# Mutating a nanobody against human CHCHD7

The target was human coiled-coil-helix-coiled-coil-helix domain-containing protein 7 (CHCHD7), a small mitochondrial protein. The site lay mostly on helices, with some loop residues, and mixed charged, polar and hydrophobic side chains.

Target sequence: MPSVTQRLRDPDINPCLSESDASTRCLDENNYDRERCSTYFLRYKNCRRFWNSIVMQRRKNGVKPFMPTAAERDEILRAVGNMPY

Starting nanobody sequence: EVQLVESGGGLVQPGRSLTLSCAASGFTFSSYAMGWYRQAPGKQRELVAAIYSGSTLYADSVKGRFTISRDNAKNSIYLQMNSLRPEDTALYYCAAPEYDWGTYFDEVGYDYWGQGTQVTVSS

The binder was a 123-residue nanobody, numbered here sequentially rather than by an antibody scheme. Each mutant was built from and compared with the incumbent, the best design so far. All structures and binding effects, however believable, were computed and not measured.

## A96→K and G102→A

This double mutant ranked far higher than the starting design and became the incumbent. The starting nanobody could not be placed reliably on the target, and in the new complex neither mutated residue made a lasting contact. Both belong to CDR3, the third binding loop, so an effect on its shape was possible, but neither could be credited separately.

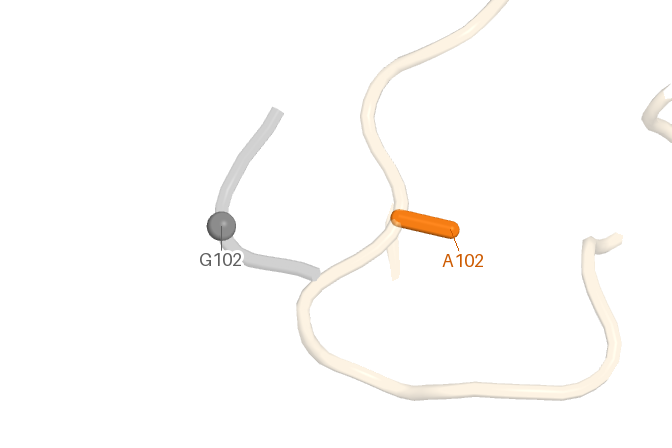
G102→A, with the old binder overlaid on the new pose, old in gray and new in orange; target residues, blue in close-ups, are too distant to appear. Only one of the repeated predictions is pictured each time, with dashes for its possible hydrogen bonds; some don't hold up in repeat predictions, and the text doesn't count them.

## A102→G

Restoring glycine was predicted to be neutral, and A102 stayed. G102 only grazed target N14, while binder Y104 traded target Y44 and R48 for L17. The alanine thus seemed dispensable, which pointed to K96 as the likelier source of the earlier gain.

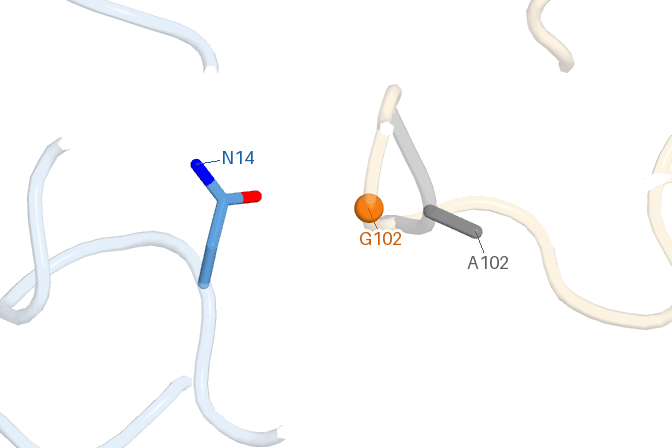
A102→G beside target N14.

## A102→P, F105→L and V108→L

These CDR3 mutations ranked about level with the incumbent and were not kept. P102 reached target L8 and I13, and L105 retained target L8 while adding T5. L108, like valine, lay against target S23, F41 and Y44, and added a backbone hydrogen bond to R48. Losses elsewhere, including the hydrogen bond from binder T103 to target N14, may have offset these gains.

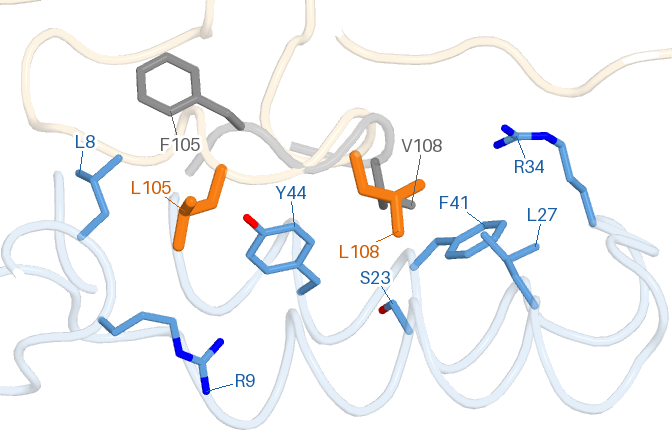
V108→L and F105→L among target residues including L8, S23, F41 and Y44.

## K96→A, A102→D and V108→L

Predicted affinity decreased, so the incumbent stood. D102 formed a salt bridge with target R48, and the longer L108 additionally reached target L27. Those favorable-looking contacts did not explain the decline. Removing K96 was a plausible cause, although neither residue at that position held a target contact.

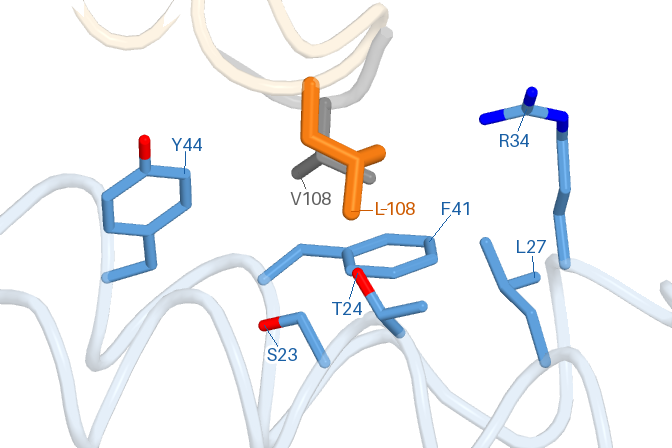
V108→L near target S23, L27, F41 and Y44.

## K96→A, A102→S and V108→L

This mutant underperformed in silico and was dropped. S102 merely brushed target R48, L108 gained a backbone hydrogen bond to that arginine, and binder W101 met target W51. With either serine or aspartate at 102 the design declined, casting suspicion on the shared mutations at 96 and 108.

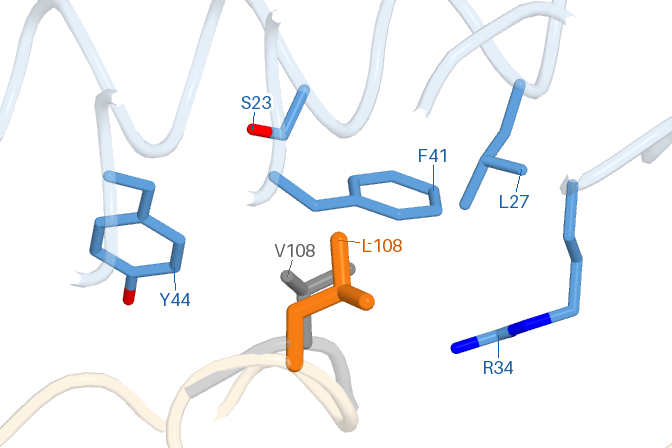
V108→L with target S23, F41 and Y44.

## Y52→E

This CDR2 mutation ranked slightly higher and was carried forward. Tyrosine had made no persistent contact, whereas glutamate formed a salt bridge with target R7. Binder R45 also came near target R34, and repulsion between those positive charges may have limited the benefit.

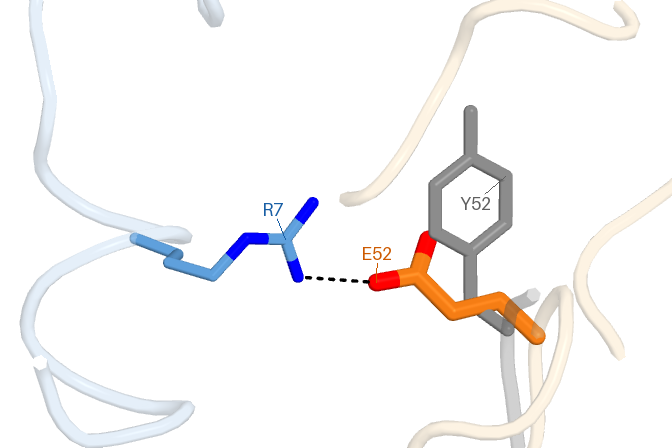
Y52→E beside target R7.

## E52→Y, A102→G and V108→L

By the score, this mutant was roughly equivalent, leaving the incumbent in place. Y52 gave up the salt bridge to target R7 but this time rested against V4 and L8, and binder R45 no longer sat close to target R34. G102 skimmed target L8 and N14, and L108 added its backbone hydrogen bond to target R48. Hydrophobic contact may have compensated for the lost charge pair.

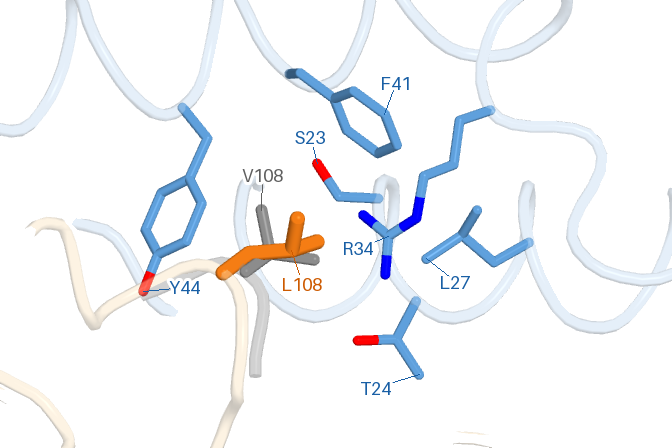
V108→L among target S23, T24, F41 and Y44.

## K96→A, A102→G and V108→L

The combination was predicted to be deleterious and was not retained. Positions 96 and 102 stayed out of contact, while L108 added target L27 and R48. However, binder E107 lost its salt bridge to target R34, and binder T103 its hydrogen bond to target N14. Every mutant that removed K96 had declined, but each also carried L108 and a mutation at 102.

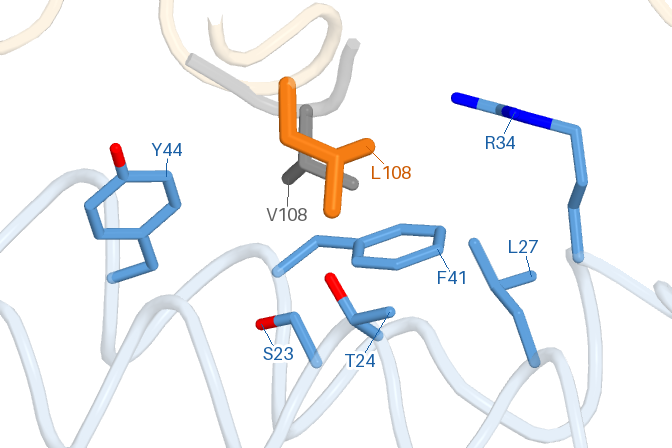
V108→L near target L27, R34, F41 and Y44.

## Y110→M

Methionine outperformed tyrosine in silico, giving a new incumbent. Neither side chain at this CDR3 position engaged the target consistently. Elsewhere, binder W101 gained contact with target W51, binder Y104 met target C16, and binder R45 moved clear of target R34. The flexible methionine may have let the loop settle more favorably.

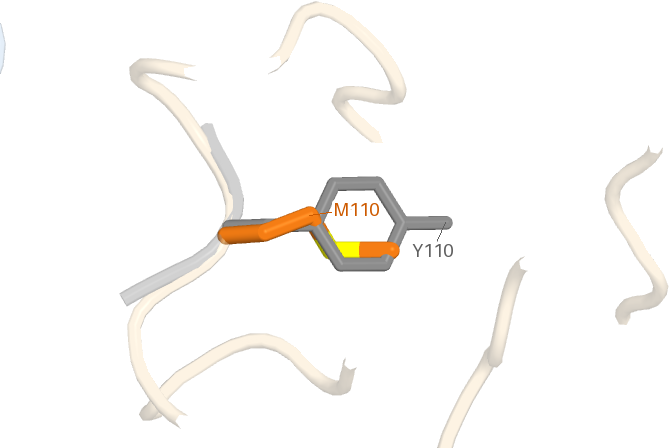
Y110→M, with no target residue near enough to show.

## E52→Y, A102→G and V108→L alongside M110

Predicted affinity was essentially unchanged, and the incumbent remained. Y52 exchanged the bridge to target R7 for contact with L8, which binder L57 also reached. G102 lightly touched target I13 and N14, while L108 added target S23 and the backbone bond to R48. Again, nonpolar contact seemed able to stand in for the salt bridge.

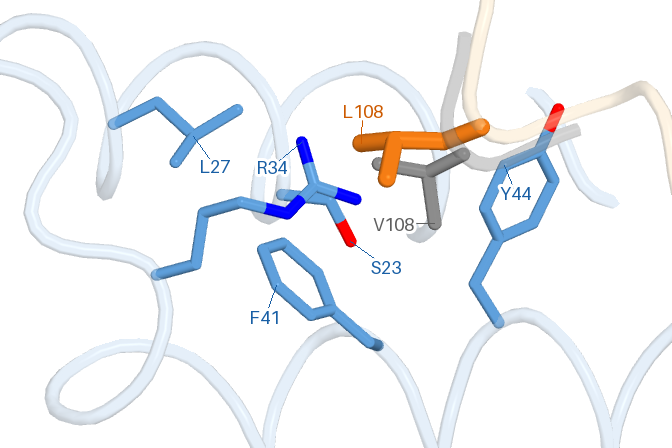
V108→L beside target S23, L27, F41 and Y44.

## E52→S, A102→G and V108→L

This mutant ranked far lower and was discarded. Serine lost the bridge to target R7 without replacing it, while G102 and L108 made the same contacts as in the preceding mutant. The two designs differed only at 52, suggesting that serine lacked both the charge to pair with target R7 and the bulk to reach L8.

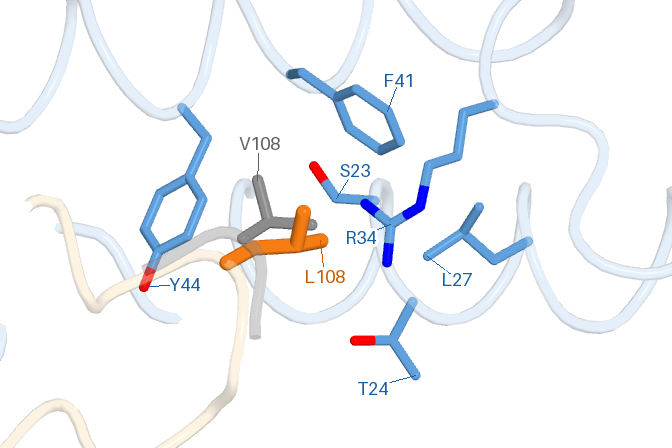
V108→L with target S23, T24, F41 and Y44.

## A102→G and V108→L

The pair was inferior by the score, so neither mutation was adopted. G102 grazed target I13 and N14, and L108 again added target S23 and R48, so the contacts offered no clear explanation. With G102 and L108 present, tyrosine at 52 had fared better than glutamate, and serine worst. Glutamate's earlier slight advantage therefore appeared to depend on context.

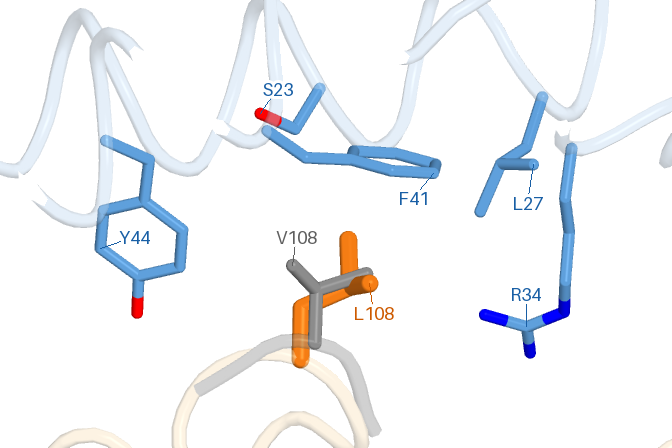
V108→L near target S23, R34, F41 and Y44.

## E52→Y and V108→L

Together these were predicted to be neutral, and the incumbent held. Y52 lay against target V4 and L8 instead of pairing with R7, and L108 once more added target S23 and R48. The same design with G102 had also tied, reinforcing the view that alanine versus glycine mattered little there.

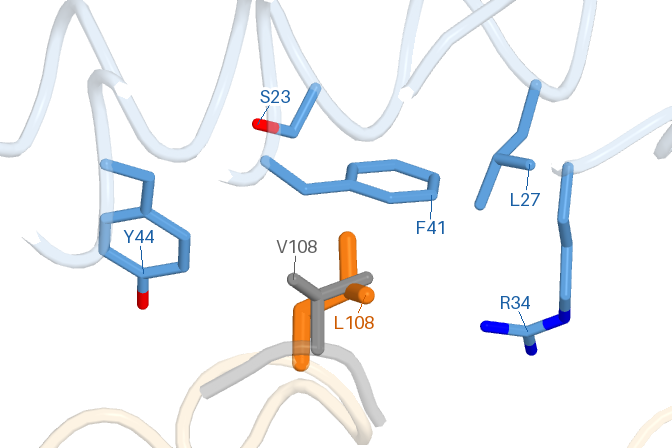
V108→L among target S23, L27, F41 and Y44.

## D111→E

Lengthening this acidic CDR3 residue slightly decreased predicted affinity, and D111 stayed. Aspartate paired with target R48, whereas glutamate bridged both K45 and R48. Yet binder E52 lost target R7, binder W101 lost target W51, and binder Y104 lost target N14 while gaining a hydrogen bond to R48. The extra reach may have unsettled the wider interface.

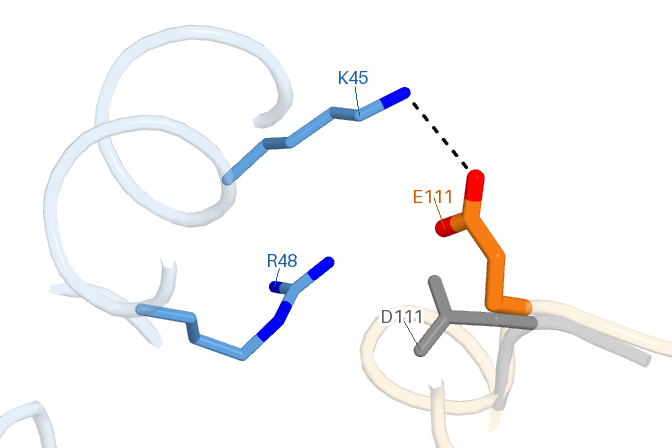
D111→E beside target K45 and R48.

## The final design

The best design carried Y52→E, A96→K, G102→A and Y110→M. It ranked far higher than the start, with a confidently predicted interface.

Final sequence: EVQLVESGGGLVQPGRSLTLSCAASGFTFSSYAMGWYRQAPGKQRELVAAIESGSTLYADSVKGRFTISRDNAKNSIYLQMNSLRPEDTALYYCAKPEYDWATYFDEVGMDYWGQGTQVTVSS

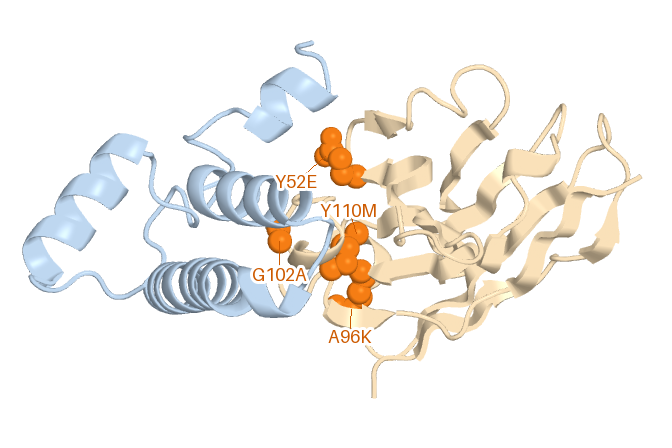
The final complex, with the target pale blue, the binder pale orange and the mutated side chains as orange spheres.

## What the predictions favored

CDR3 carried most of the modelled interface, with aromatic residues at its center. Binder W101 contacted target P15, R48, W51, N52, V55 and M67, binder Y99 lay along target R48, R49 and N52, and binder Y104 met target N14, C16, Y44 and R48. The binder's hydrophobic F105 covered target L8, and its V108 sat against target F41 and Y44.

Acidic side chains complemented the site's arginines: binder E52, D100, E107 and D111 paired with target R7, R59, R34 and R48, respectively. Binder T103 hydrogen-bonded to target N14, and binder D106 to target S20 and Y44. Many of these positions were never mutated, so their roles rested on the structure alone.

The predictions favored glutamate or tyrosine at 52, methionine at 110 and probably lysine at 96, the last two apparently acting indirectly. They argued against serine at 52 and, mildly, glutamate at 111. Leucine at 108 was never tested alone, but despite its extra contacts, no mutant carrying it ranked above the incumbent.